The target is a phasin domain-containing protein from Parvibaculum, possibly a single domain of it: MTESKTSTAKSTAKKAEAKTATFPSTPAIDTAAFEAASDILRELTRTNYEESVETARAIMTSGNVKSAMELQTDFVRTAMKRNMDAARELNELTVSAMKDAMAPYTEKFTEAMEKMKAA

The starting binder is a 124-residue nanobody: QVQLVESGGGLVQPGGSLRLSCAASGFTIKYYTMGWFRQDPGKEREFVAALRPISDGAAYADSVKGRFTISRDNAKNTLYLQMNNPKPEDTAVYYCARRRPFSRGYGAEDFKYWGQGTQVTVSS

This is the structural model for those sequences.
Amino acid sequence: MTESKTSTAKSTAKKAEAKTATFPSTPAIDTAAFEAASDILRELTRTNYEESVETARAIMTSGNVKSAMELQTDFVRTAMKRNMDAARELNELTVSAMKDAMAPYTEKFTEAMEKMKAA
Amino acid sequence: QVQLVESGGGLVQPGGSLRLSCAASGFTIKYYTMGWFRQDPGKEREFVAALRPISDGAAYADSVKGRFTISRDNAKNTLYLQMNNPKPEDTAVYYCARRRPFSRGYGAEDFKYWGQGTQVTVSS
């Protein structure tokens, strides 16, 4: 009675082990991509803050309305460019992370197509 | 904790070759612009080469174009500098560095994290 259960359990474990070695279970963006995105957002926030403080200080010491307007305009222009550059960097990172997550599947597809071609 | 460790420096003869390595930990180099700088005593750090994230677009200082090649191995999380046909002028401490997000320049101020450096000496 007990002996047959032991044999069945061992056979089942062997079959399950063989199946799990064939394909990755799911594509996923790893923590490295998330950490890089977090670095981008943190640096954007820090730089925007530091530039705003520097611009405010320069305006306070300019003593000239024309110079103050130019400083404010330059700050807005660079802030807009900085935000657009951050969006581009985030998009490139996301696209690359998705390509890496899908790479094992595209390799299997290519191998299958070449196998069909050679047959 | 971001860490960069350079290795592979040493004495090389002119016309020879040397490969520097920079092992990165605490981050994945694929997602960052990485660079090599060098420094003579009493001088500022000089840009040598940089490798853009993802696309692996490379930039080189004019003094090393055609002789040095920057590359990386994402599986080993390691940056390389292949130094071919080194000249005595290439003698310096070489540093690996990671560039800040949004920085577009290749000045030392554009890079946030640095290694300790590895000495390369090209004999005359």

Numbering runs sequentially along each chain, not by an antibody scheme. All structures and binding outcomes here are predicted rather than measured.

The site is largely helical, with acidic residues such as D39, E43, E89 and D100 lying among nonpolar ones such as A36, L44 and L93. The nanobody meets it with all three CDR loops. Each trial mutates the working design, meaning the best so far, and is judged against it.

Trial 1. What are Y31F and R98M likely to do to predicted binding?

Result: Likely diminish it. In CDR1, Y31 rests against the target's A32, A33, A36 and L93, while R98 in CDR3 only grazes target D39. The pair removes a hydroxyl and a positive charge near an acidic surface. The variant cannot be placed reliably on the target, so the cause stays open.

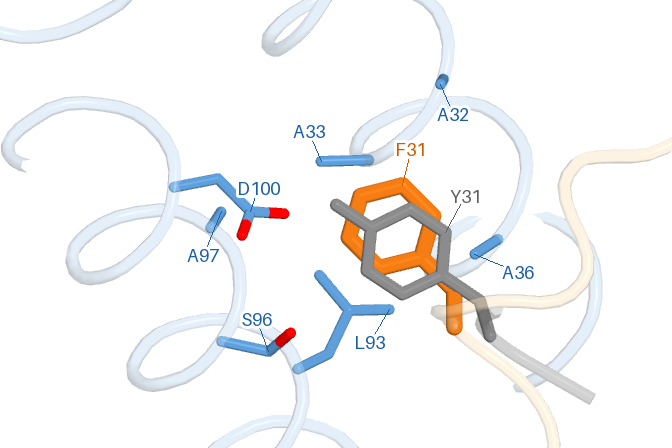
Y31F beside target A32, A33, A36 and L93, with the old side chain gray, the new one orange and target residues blue. Throughout, dashed lines are the polar contacts of just the one model drawn; only those that persist from model to model count as bonds in the text.

Trial 2. With Y32H and P101I, is predicted binding increased, decreased or unchanged?

Result: Decreased, sharply. Y32 in CDR1 lies on target A36 and hydrogen-bonds to D39, and P101 in CDR3 sits against target I40 and E43. Histidine may fall short of D39, and losing proline may loosen the loop, but no dependable model of the complex emerges to check either idea.

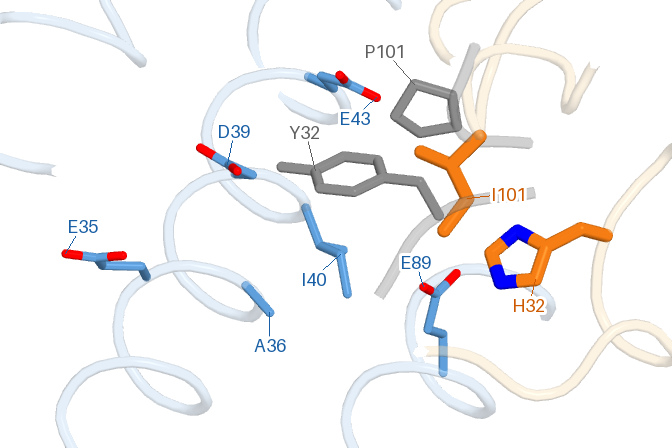
P101I and Y32H near target A36, D39, I40 and E43.

Trial 3. Is complex formation favored or disfavored by Y32E and F102Y?

Result: Strongly disfavored, in the prediction. F102 in CDR3 nestles among the target's I40, E43, L44, R82, D85 and A86, where an added hydroxyl may not fit. Glutamate at binder position 32 could repel target D39. Both explanations are guesses, since the variant's placement is uncertain.

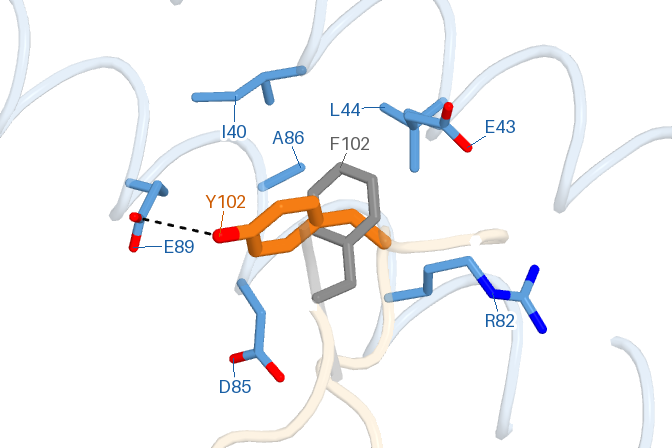
F102Y among target I40, L44, R82 and A86.

Trial 4. Do I29F and I54G help or harm binding?

Result: They are predicted to harm it badly. I54 in CDR2 leans on target E92 and S96, and glycine removes that side chain. I29 in CDR1 has no lasting hold on the target, though a bulkier ring could disturb its own loop. With no trustworthy arrangement to inspect, neither mutation can be singled out.

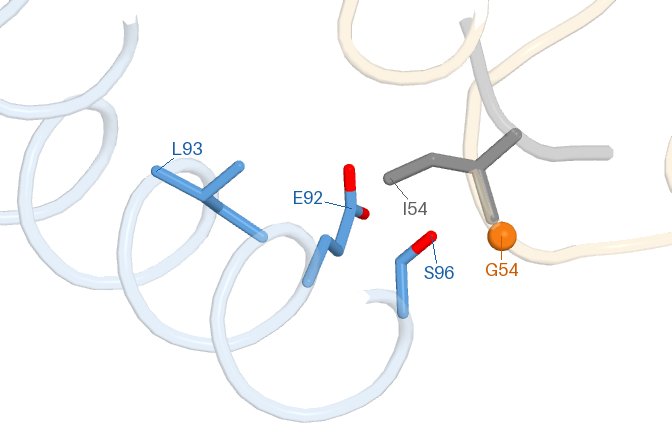
I54G beside target E92, L93 and S96.

Trial 5. Is the P53H and R100Y variant predicted to bind less well than the working design?

Result: No; far better binding is predicted. In CDR2, P53 has no regular target partner, whereas H53 hydrogen-bonds to target E89. In CDR3, R100 merely brushes target E43, and Y100 makes no persistent contact.

The neighbors also shift. Binder R99 gains a salt bridge to target E89, and binder R104 settles against E89 and away from the like-charged target K81. Binder F102 trades its backbone hydrogen bond to target E89 for one to the backbone of A86. Surrounding E89 with donors and positive charge plausibly explains the gain, though the mutations are not tested separately. Both enter the working design.

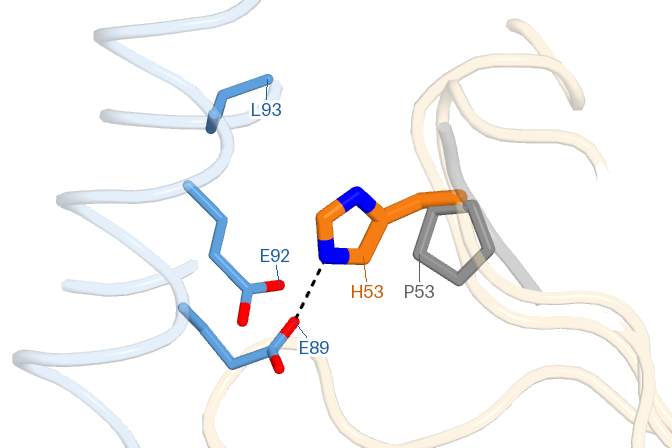
P53H beside target E89, E92 and L93.

Trial 6. What would you expect from Y32F and R99Y?

Result: Much weaker binding is expected. F32 still lies on target A36 but lacks the hydroxyl that bonds to D39, and Y99 gives up the salt bridge to target E89. New hydrogen bonds, from binder H53 to target E92 and binder Y100 to target T47, apparently do not compensate.

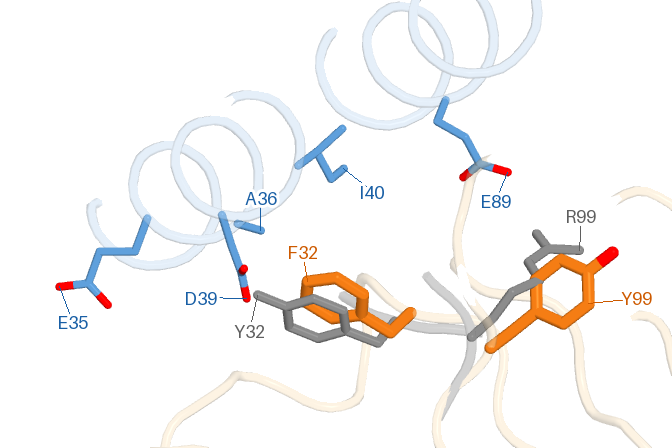
Y32F and R99Y with target A36, D39 and E89.

Trial 7. What are K30I and R99A likely to do to predicted binding?

Result: Likely diminish it greatly. K30 in CDR1 pairs with target D100, and R99 with target E89, but neither nonpolar replacement keeps a stable contact. Binder R52 also loses its salt bridge to target E92. Stripping positive charge from this acidic site is the probable cost.

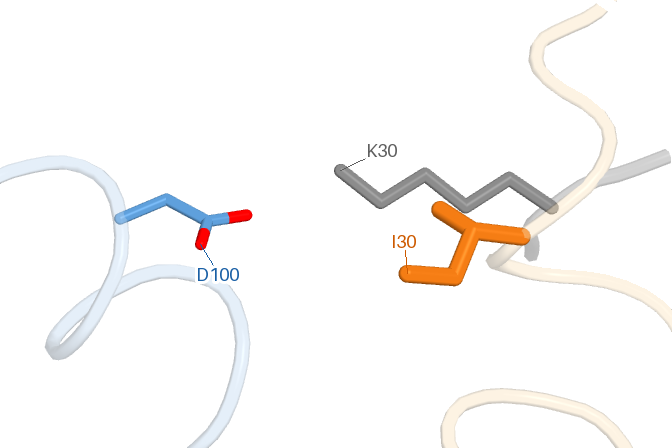
K30I near target D100.

Trial 8. With K30R and R99S, is predicted binding increased, decreased or unchanged?

Result: Decreased. R30 preserves the salt bridge to target D100, while S99 loses the one to E89, and binder F102 drops its backbone bond to target A86. The decline is milder than in trial 7, which fits both charges mattering, although the replacement at position 99 differs too.

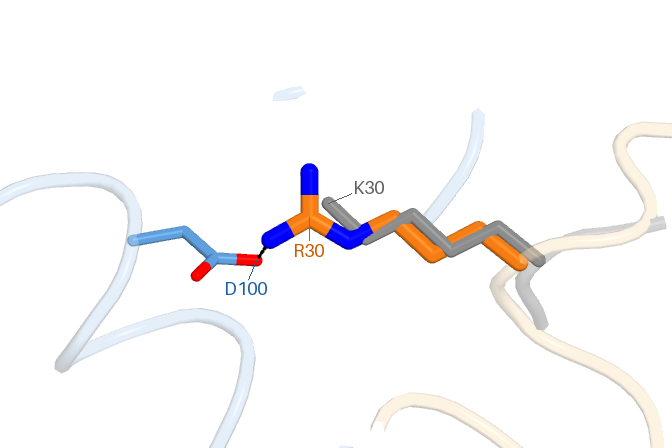
K30R near target D100.

Trial 9. Is complex formation favored or disfavored by Y32W and F102L?

Result: Strongly disfavored, as modelled. Tryptophan is bulkier than Y32 and lacks its hydroxyl for target D39. Leucine offers less surface than the F102 ring, which now touches target E43, L44, T47, R82 and A86. The variant finds no convincing position, so these explanations remain tentative.

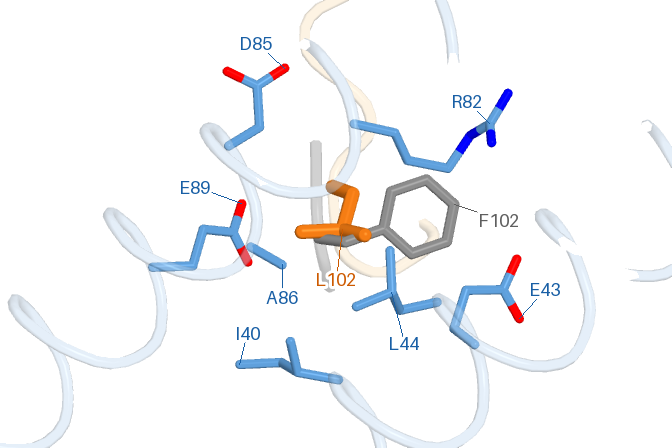
F102L among target E43, L44, R82 and A86.

Trial 10. Do Y31G and I54V help or harm binding?

Result: They are predicted to harm it severely. Y31 by now hydrogen-bonds to target D30 as well as covering A32, A33, A36 and L93, a patch that glycine hardly reaches. V54 keeps touching target S96 and exchanges L93 for E92. The missing tyrosine ring looks like the larger loss.

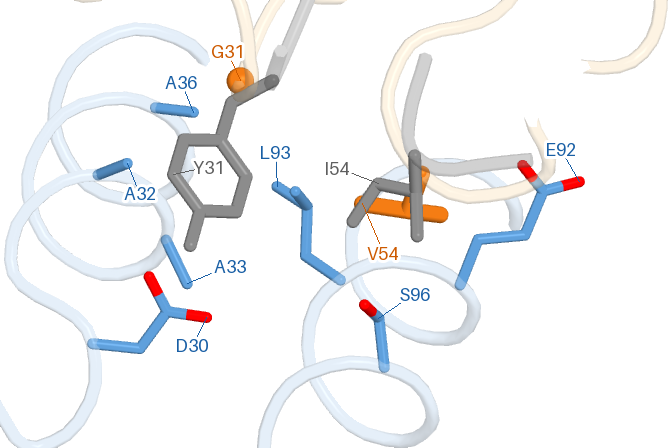
Y31G and I54V with target D30, A32, A36, L93 and S96.

Trial 11. Is the R52Y and F102I variant predicted to bind less well than the working design?

Result: Yes, weaker binding is predicted. In CDR2, Y52 forfeits the arginine's salt bridge to target E92. I102 stays against target L44 and A86 but leaves T47 and R82. Binder H53 and R99 also lose their bonds to target E89, so the cost may be spread across this polar network.

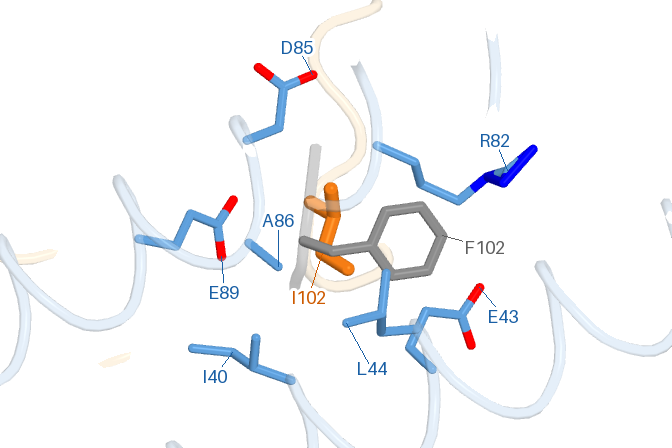
F102I among target I40, E43, L44 and A86.

Trial 12. What would you expect from M34T and I54S?

Result: Stronger binding is expected. Neither methionine nor threonine at position 34 in CDR1 engages the target, and S54 gives up the isoleucine's contact with target L93 and S96. The contacts do not explain the gain. A large side chain at position 54 is evidently dispensable here, which cautions against blaming its loss for trial 4. Both mutations join the working design.

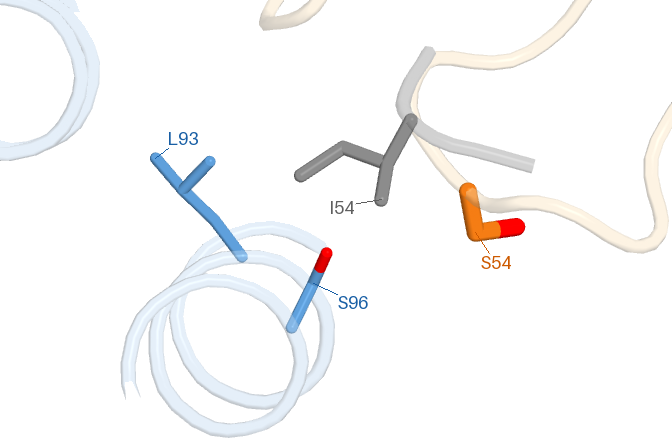
I54S beside target L93 and S96.

Trial 13. What are R52H and R104N likely to do to predicted binding?

Result: Likely diminish it greatly. Both arginines now form salt bridges with target E89 and E92. H52 scarcely reaches those glutamates, and N104 makes only a hydrogen bond to target D85. Shorter, largely neutral side chains seem poor partners for this acidic cluster, even though they relieve the closeness of R104 to the like-charged target R88.

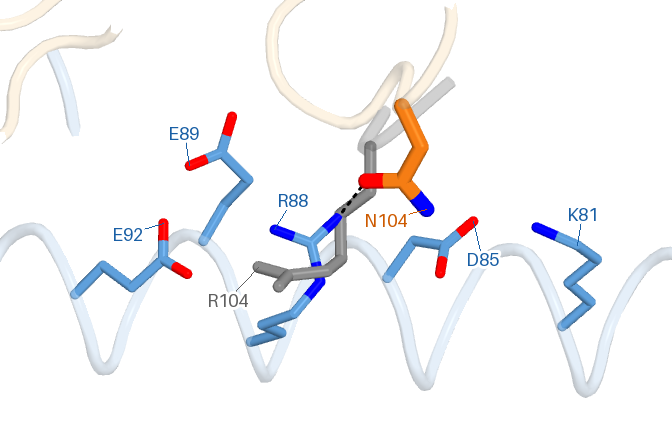
R104N near target D85, R88, E89 and E92.

Trial 14. With H53K and P101L, is predicted binding increased, decreased or unchanged?

Result: Decreased, sharply. K53 forms a salt bridge with target E89, and L101 touches target D39, I40 and E43 just as proline does. However, binder R98 loses a salt bridge to target D39, and binder F102 its backbone bond to target A86. Proline may be holding CDR3 in shape, though the lysine could share the blame.

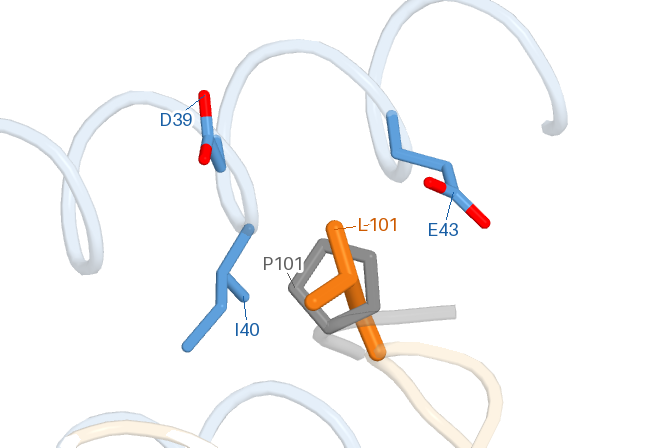
P101L against target D39, I40 and E43.

Trial 15. Is complex formation favored or disfavored by Y31H and P101W?

Result: Strongly disfavored, by prediction. Histidine is smaller and more polar than Y31, so it may cover the target's alanine patch poorly. Tryptophan puts a bulky ring where P101 meets target D39, I40 and E43. The modelled complex is too uncertain to separate these effects.

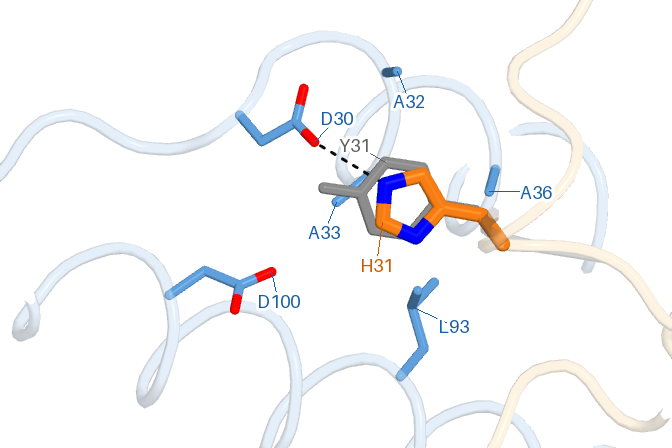
Y31H near target D30, A32, A33, A36 and L93.

The best design overall comes from trial 12 and carries M34T, P53H, I54S and R100Y. Its interface is modelled with confidence, and it is predicted to bind far better than the start.

Its sequence is: QVQLVESGGGLVQPGGSLRLSCAASGFTIKYYTTGWFRQDPGKEREFVAALRHSSDGAAYADSVKGRFTISRDNAKNTLYLQMNNPKPEDTAVYYCARRYPFSRGYGAEDFKYWGQGTQVTVSS

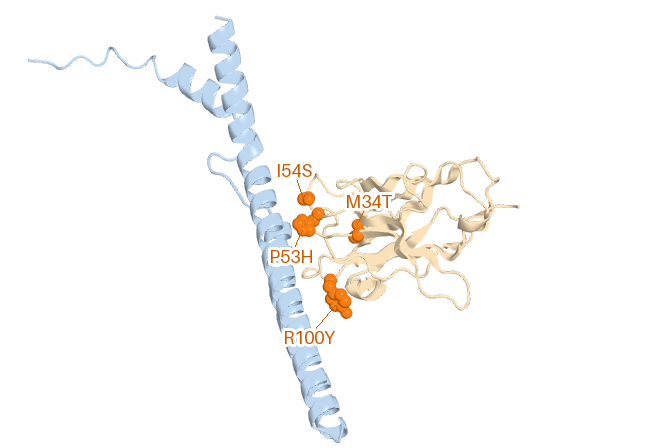
The final complex, with the target pale blue, the binder pale orange and side chains that differ from the start as orange spheres.

What does this target want from a binder? Since every trial pairs two mutations, preferences at single positions are inferences. The predictions favor long, positive side chains facing the target's acids: binder R52, R99 and R104 at E89 and E92, R98 at D39, and lysine or perhaps arginine at binder position 30 for D100. Binder H53 adds a hydrogen bond to target E89.

They also favor tyrosines at binder positions 31 and 32, which cover the patch around target A36 and bond to target D30 and D39. In CDR3 they favor proline at 101 and phenylalanine at 102, with the ring between target L44 and A86. Binder positions 34, 54 and 100 can do without direct contact. The changes to avoid are removing the charges that face target E89, E92 and D100, and replacing Y31, Y32, P101 or F102 in the binder, even with similar residues.